Client: This site mixes exposed aromatic and aliphatic side chains with glutamates and open backbone groups. How does a binder cover the greasy parts while satisfying the polar ones? The protein is a bacterial PilZ domain-containing protein, and the binder is a nanobody.

Target: MASESADIDRRGQKRYIMREGTYAFLRPPSNKIGQIIDISMSGLAFCYFSTNGASRDAQGLDLLVEEGLCLENIPYTTVNDFVLPNEQPFSQITMRRRCIKFGPLSVKHKQHLQQLIERYGCEA

Starting nanobody: QVQLVESGGGLVQAGGSLRLSCAASGYTFRGFLVGWFRQAPGKEREGVAAMFTSIEFSLYADSVKGRFTISRDKGKNTVYLQMDSLKPEDTATYYCAAFNARHIPGGRFHWGQGTQVTVSS

Folding the sequences together gives this model.
Amino acid sequence: MASESADIDRRGQKRYIMREGTYAFLRPPSNKIGQIIDISMSGLAFCYFSTNGASRDAQGLDLLVEEGLCLENIPYTTVNDFVLPNEQPFSQITMRRRCIKFGPLSVKHKQHLQQLIERYGCEA
Amino acid sequence: QVQLVESGGGLVQAGGSLRLSCAASGYTFRGFLVGWFRQAPGKEREGVAAMFTSIEFSLYADSVKGRFTISRDKGKNTVYLQMDSLKPEDTATYYCAAFNARHIPGGRFHWGQGTQVTVSS
């Protein structure tokens, strides 16, 4: 995908490469956290490490930045989750990439998500 | 790039405490996910605790919750693992590891050499 021009997800939303300092947290019982790679108004991808295969889904996810919690308890579904190549220093410790689609967002979620993208996003 | 050196391991009686240190060099530790992992003889390496160096967020394996605390020194490139109420089951080689998602095309964890923790009954 081109890094400069806008990248459109399958729902017609512009996709942004996220600057360092943004994280996605899968709420309990999963308790996995990772760095956000890219985001749109309809979903995101993030990378996390695991010792026991793909993480289970949670009821919601949180987005965090250096200044603290940015959005909390966003509904989502997982679209894809796979092991990244070149992450095999020891058995069963893997880096995984998870792609998620947001469920219905509240007005507050949409506003905060837009602000997050404006502050940390770069057009793809 | 980033080099990690663990210290603070040793022999301790059950119920005792140890504090492990993971010192980083390479001046790029900010923005990393840093974790402690352990491997007992004959077992797979498992995650113990992790934190991000740029936000206040820490995670623990269920087996160590309430007994272990991960923390960092904001003025230094150092992450700590305080281990209290140690049990013989905690005996393992403990490794510090650091990861930054911006290195994903290379896909590397940065690992230390490990420090031995032995808990006698």

Consultant: We can judge that one candidate at a time, against the best design so far, the reference. All structures and outcomes here come from prediction, not measurement. Numbering runs sequentially along each chain, not by an antibody scheme, and mutations are always in the binder.

Client: Determine whether binding rises after F52W+I55V.

Consultant: No, it is predicted to stay flat. In CDR2, W52 keeps target Y23, adds G34, Q35 and F49, and hydrogen-bonds to the I33 backbone. V55 trades target L64 and E66 for I33. The extra contacts bring no net benefit, so the start remains the reference.

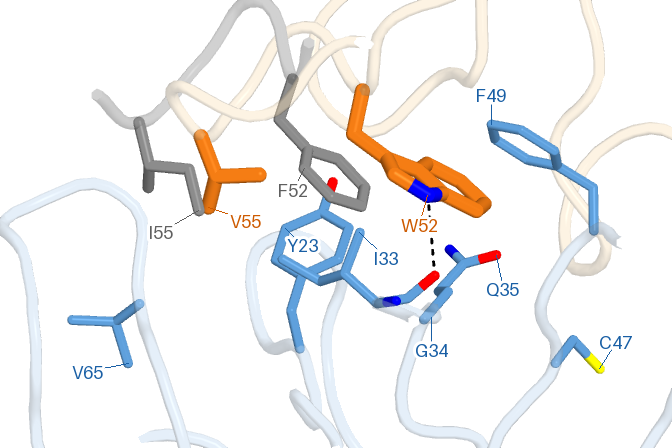
F52W+I55V near target Y23, I33, Q35 and F49, with old side chains gray, new ones orange and target residues blue. Here and below, any dashes link polar atoms that lie close in one sampled model; the discussion ignores those that don't recur across predictions.

Client: Does I55G+I104Q reduce binding?

Consultant: Yes, in the prediction, and no reliable pose emerges. Glycine removes a side chain that lies against target Y23, L64 and E66, whereas I104 in CDR3 has no stable contact. The lost packing is the likelier cause, and the candidate is dropped.

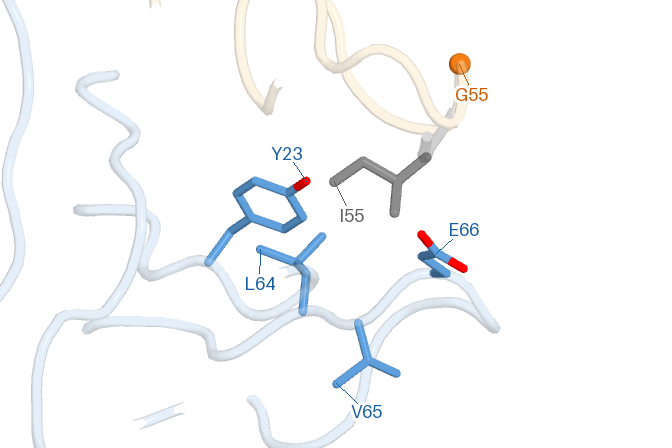
I55G overlaid on the earlier pose, beside target Y23, L64 and E66.

Client: Is R102I+F109V likely to strengthen binding?

Consultant: No, it probably weakens it, and the binder's placement becomes uncertain. In the reference's CDR3, R102 hydrogen-bonds to the target M18 backbone and F109 covers target F49, I93 and M95. Isoleucine cannot donate that bond and valine has less reach, so either could be responsible.

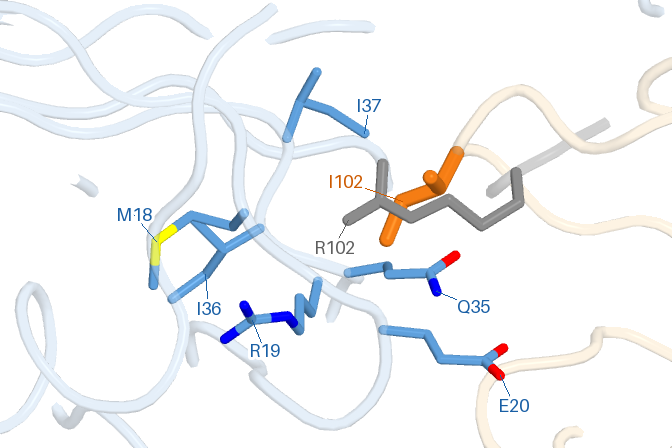
R102I near target M18, R19 and E20.

Client: How should G31N+F52V+S54L+I55L rank against the reference?

Consultant: Far above it in predicted binding, and it becomes the reference. N31 in CDR1 meets target E20, replacing glycine's backbone bond to Q35. V52 and L55 both contact target Y23 and I33, while L54 gives up serine's hydrogen bond to Y23 and packs against that ring and E66. An aliphatic cluster plausibly suits the exposed tyrosine, but no single mutation can claim the gain.

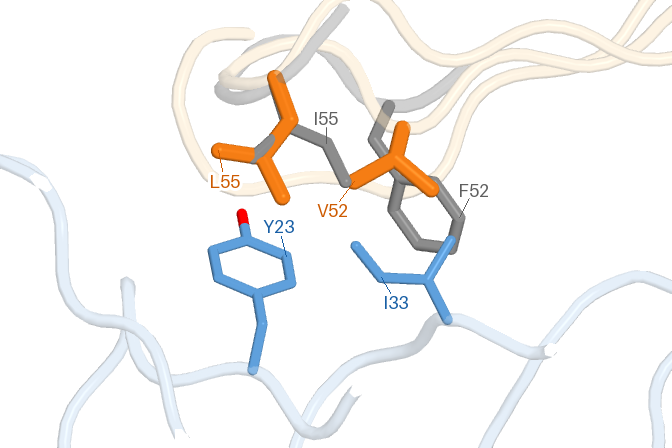
I55L and F52V at target Y23 and I33, with the old binder overlaid on the new pose.

Client: Predict the effect of F32Y+T53V+I104P on complex formation.

Consultant: It is predicted to be favored, so all three carry forward. None of the new residues holds a steady contact, and F32 only grazes target Y23 beforehand. Binder H103 does gain a hydrogen bond to target E20. The neighboring proline may shape CDR3, but direct contacts don't explain the result.

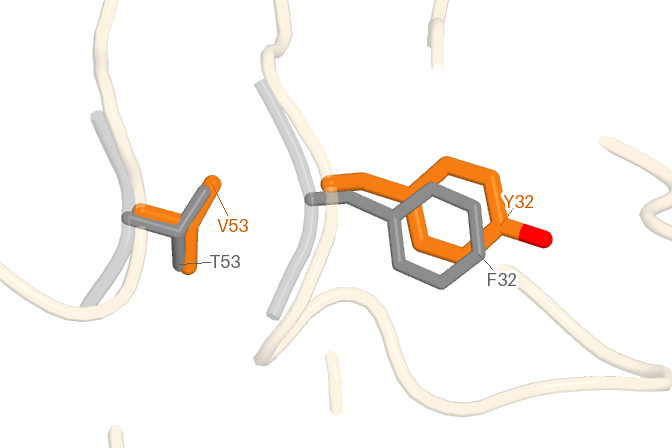
F32Y and T53V, with no target residue close enough to draw.

Client: Does binding rise after L33Q+R102Q?

Consultant: No, predicted binding stays flat and the reference stands. Q33 in CDR1 retains leucine's contacts with target F49 and M95, adding hydrogen bonds to Q35 and the C47 backbone. Q102 replaces arginine's bonds to the target M18 and I37 backbone with others around R19, E20, T22 and I36. Binder N100 loses its bonds to target E20 and Q35, so this looks like an even exchange.

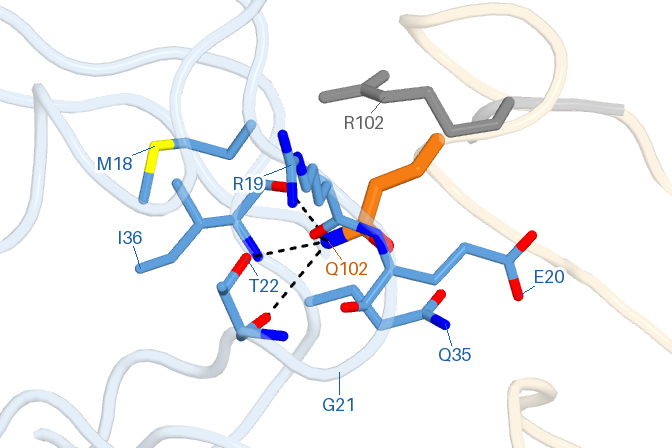
R102Q among target R19, E20, T22 and I36.

Client: Does L59F+A101H+R102T reduce binding?

Consultant: No, modelled binding holds, leaving the reference unchanged. Position 59 in CDR2 moves from target F49, T51 and I93 to I33. T102 only brushes the target, but H101 bonds to the target M18 and I36 backbone and to Q35, perhaps taking over arginine's role.

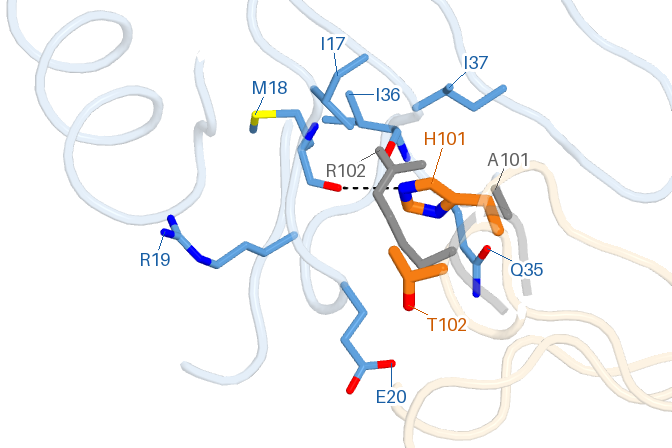
R102T and A101H near target M18, Q35, I36 and I37.

Client: Is R30H+A50M+L55F+F109H likely to strengthen binding?

Consultant: No, it probably weakens it greatly, and the pose shifts. H30 loses arginine's salt bridge to target E66. M50 keeps target F49 but not I93, and F55 leaves I33 for L64, V65 and E66. The more polar H109 loses target F90 and M95. Both charge pairing and hydrophobic cover suffer, so the blame cannot be assigned.

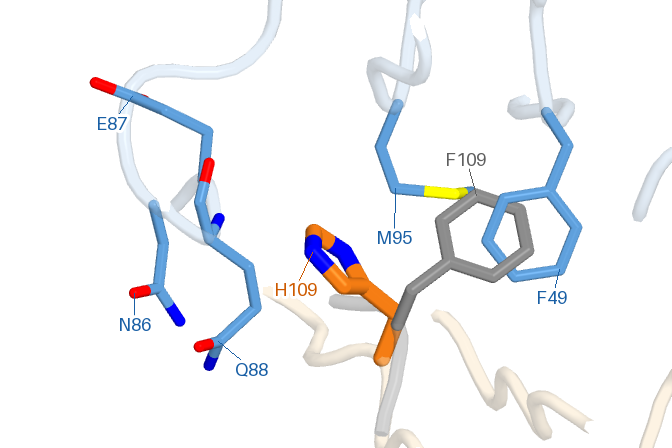
F109H near target F49, N86, Q88 and M95, with the old binder overlaid on the new pose.

Client: Where does R102Q+H103N rank?

Consultant: Level with the reference in the prediction, so it is not kept. Q102 again finds target backbone partners, here G21, T22 and I36, while N103 largely loses histidine's contact with target E20. This polar edge seems to accept several hydrogen-bond arrangements.

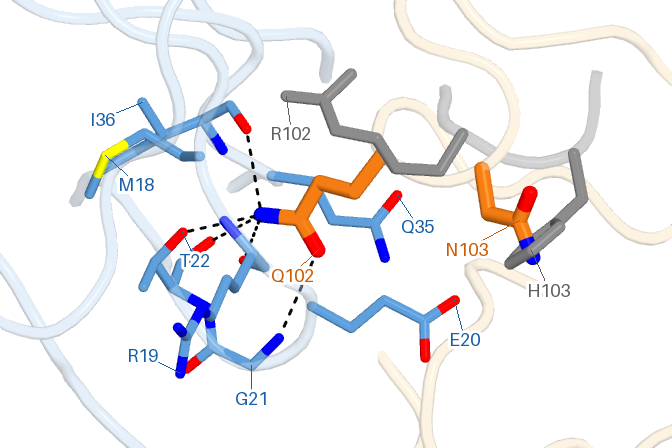
R102Q+H103N beside target E20, G21, T22 and I36.

Client: What do you predict for complex formation with A50G+F57I+F99Y+F109Y?

Consultant: It is predicted to be strongly disfavored. G50 loses target F49 and I93, though I57 still meets I33. In CDR3, Y99 keeps only target M95, losing C47 and L84, and Y109 keeps only F49. Binder framework residues R45 and G47 also lose their backbone bonds to target S91. Added hydroxyls may suit this hydrophobic patch poorly, although they are not tried alone.

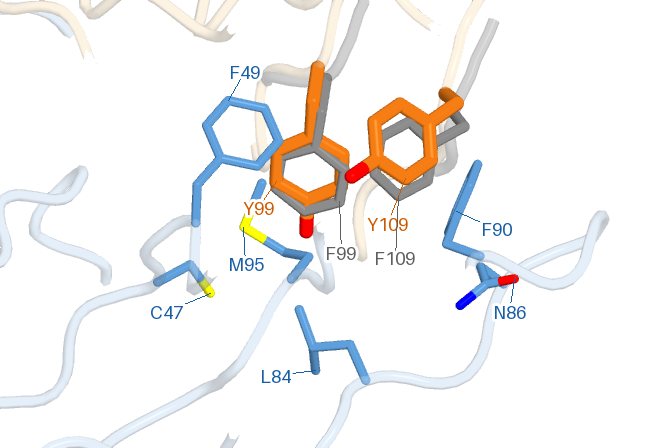
F109Y and F99Y near target C47, F49, L84, F90 and M95.

Client: Determine whether binding rises after V52M+F57S+G106Q.

Consultant: No, it is predicted to fall sharply. M52 adds target I33 and G34 to valine's Y23 contact, but S57 hardly reaches I33, which phenylalanine covers. Q106 loses glycine's faint contact with target R97, and binder R45 loses its bond to target S91. Since the earlier design with W52 holds level, I suspect the missing ring more than bulk at 52.

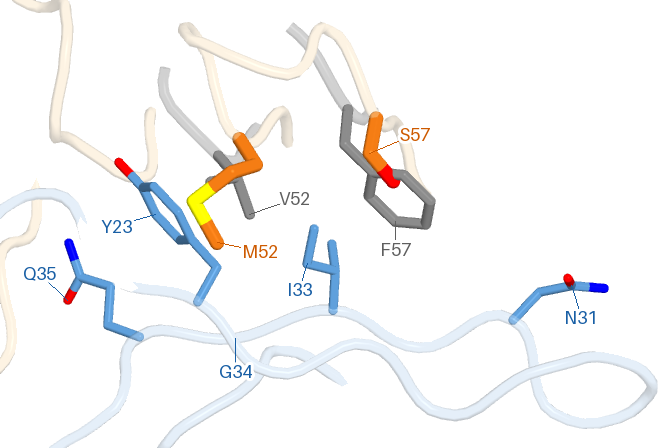
V52M and F57S near target Y23, I33 and G34.

Client: Does R30V+L33S+F57A+R108G reduce binding?

Consultant: Yes, predicted binding drops. V30 and G108 give up salt bridges to target E66 and E87, respectively. S33 keeps target F49 but loses M95, and A57 scarcely reaches I33. Every side chain shrinks, and the losses may add up.

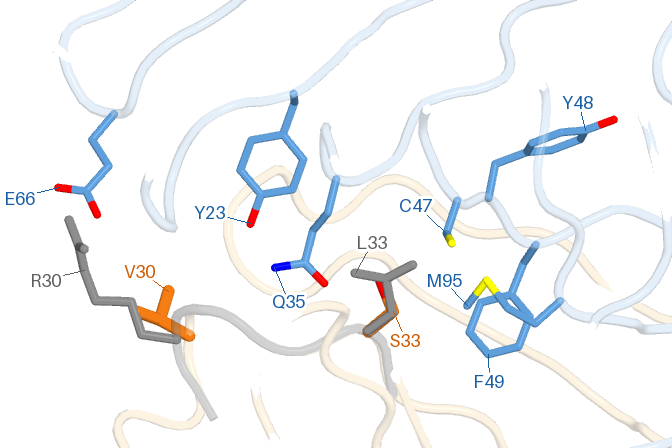
L33S and R30V near target Y23, F49, E66 and M95.

Client: Is N31Y+L59M+A101L+R102I likely to strengthen binding?

Consultant: No, it probably weakens it severely, and there is no dependable pose to interpret. In the reference, N31 bonds to target E20, L59 covers F49, T51 and I93, A101 bonds through its backbone to Q35, and R102 binds the M18 and I37 backbone. Both candidates with I102 lose their pose, hinting that this edge prefers polar side chains, but each carries other mutations.

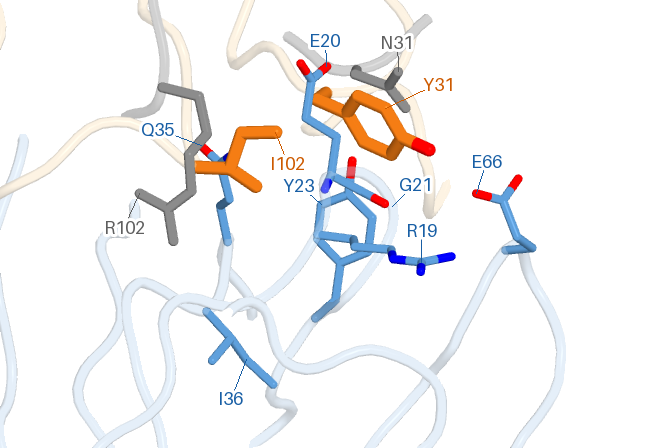
R102I and N31Y overlaid on the earlier pose, near target E20, Q35, I36 and E66.

Client: How should R102K+F109M be ranked?

Consultant: Level in predicted binding, so the reference stays. K102 preserves the bonds to the target M18 and I37 backbone, though not arginine's packing. M109 retains target F49, N86 and F90 while losing M95. A sizeable nonpolar side chain seems adequate there even without a ring.

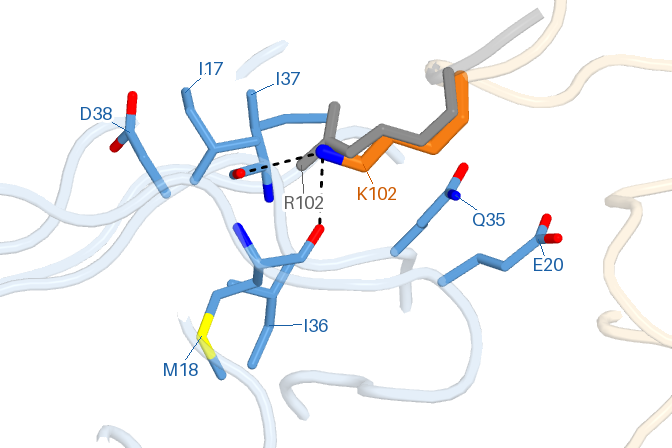
R102K near target I17, M18 and I37.

Client: Predict the outcome of T28S+N31Y on complex formation.

Consultant: Complex formation is predicted to be favored, and this becomes the reference. Neither residue at 28 makes a lasting contact. Y31 gives up asparagine's hydrogen bond to target E20, but lies across E20, G21 and E66 and hydrogen-bonds to E66. Its ring and hydroxyl probably supply the gain, which suggests the earlier Y31 candidate suffers from its other mutations.

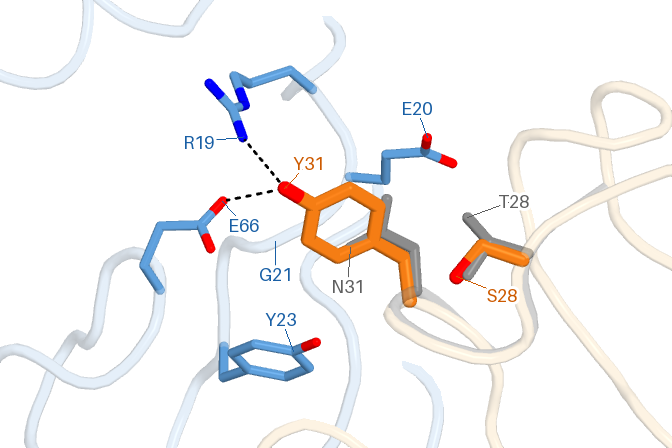
N31Y and T28S, with target E20, G21, Y23 and E66.

Client: Does binding rise after L33E+F57L+N100G?

Consultant: No, it is expected to fall. E33 bonds to the target Q35 backbone but loses M95 and puts a charge beside F49. L57 still contacts target I33, while G100 forfeits asparagine's bonds to E20 and Q35. Burying a carboxylate and losing those bonds could each be costly.

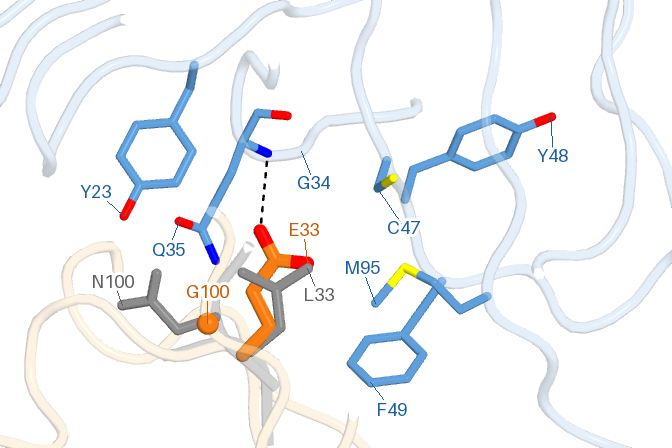
L33E and N100G near target Q35, F49 and M95.

Client: Which design is best overall?

Consultant: The one from the T28S+N31Y candidate, predicted to bind far better than the start, with a confidently modelled interface. In all, it carries T28S+G31Y+F32Y+F52V+T53V+S54L+I55L+I104P.

Final nanobody: QVQLVESGGGLVQAGGSLRLSCAASGYSFRYYLVGWFRQAPGKEREGVAAMVVLLEFSLYADSVKGRFTISRDKGKNTVYLQMDSLKPEDTATYYCAAFNARHPPGGRFHWGQGTQVTVSS

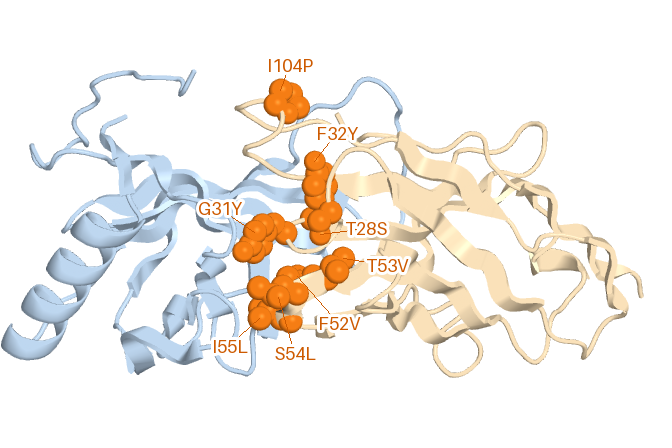
The final complex, with the target pale blue, the binder pale orange and side chains that differ from the start as orange spheres.

Client: So what does this target want from a binder?

Consultant: The predictions favor hydrophobic cover in two regions. Around target Y23 and I33, that means aliphatic V52, L54 and L55 alongside F57. Across target F49, L84, F90, I93 and M95, it means L33, A50, L59, F99 and a large nonpolar residue at 109, backed by framework F37 and W111. Binder R45 and G47 add backbone bonds to target S91.

At the polar rim, they favor R30 and Y31 facing target E66, N100 bonding to E20 and Q35, and a hydrogen-bond donor at 102, where glutamine and lysine also appear tolerated.

They argue against stripping side chains from 55 or 57, removing R30, placing isoleucine at 102, glutamate at 33, or polar rings at 99 and 109. Those warnings all come from combined mutations, so each remains an inference.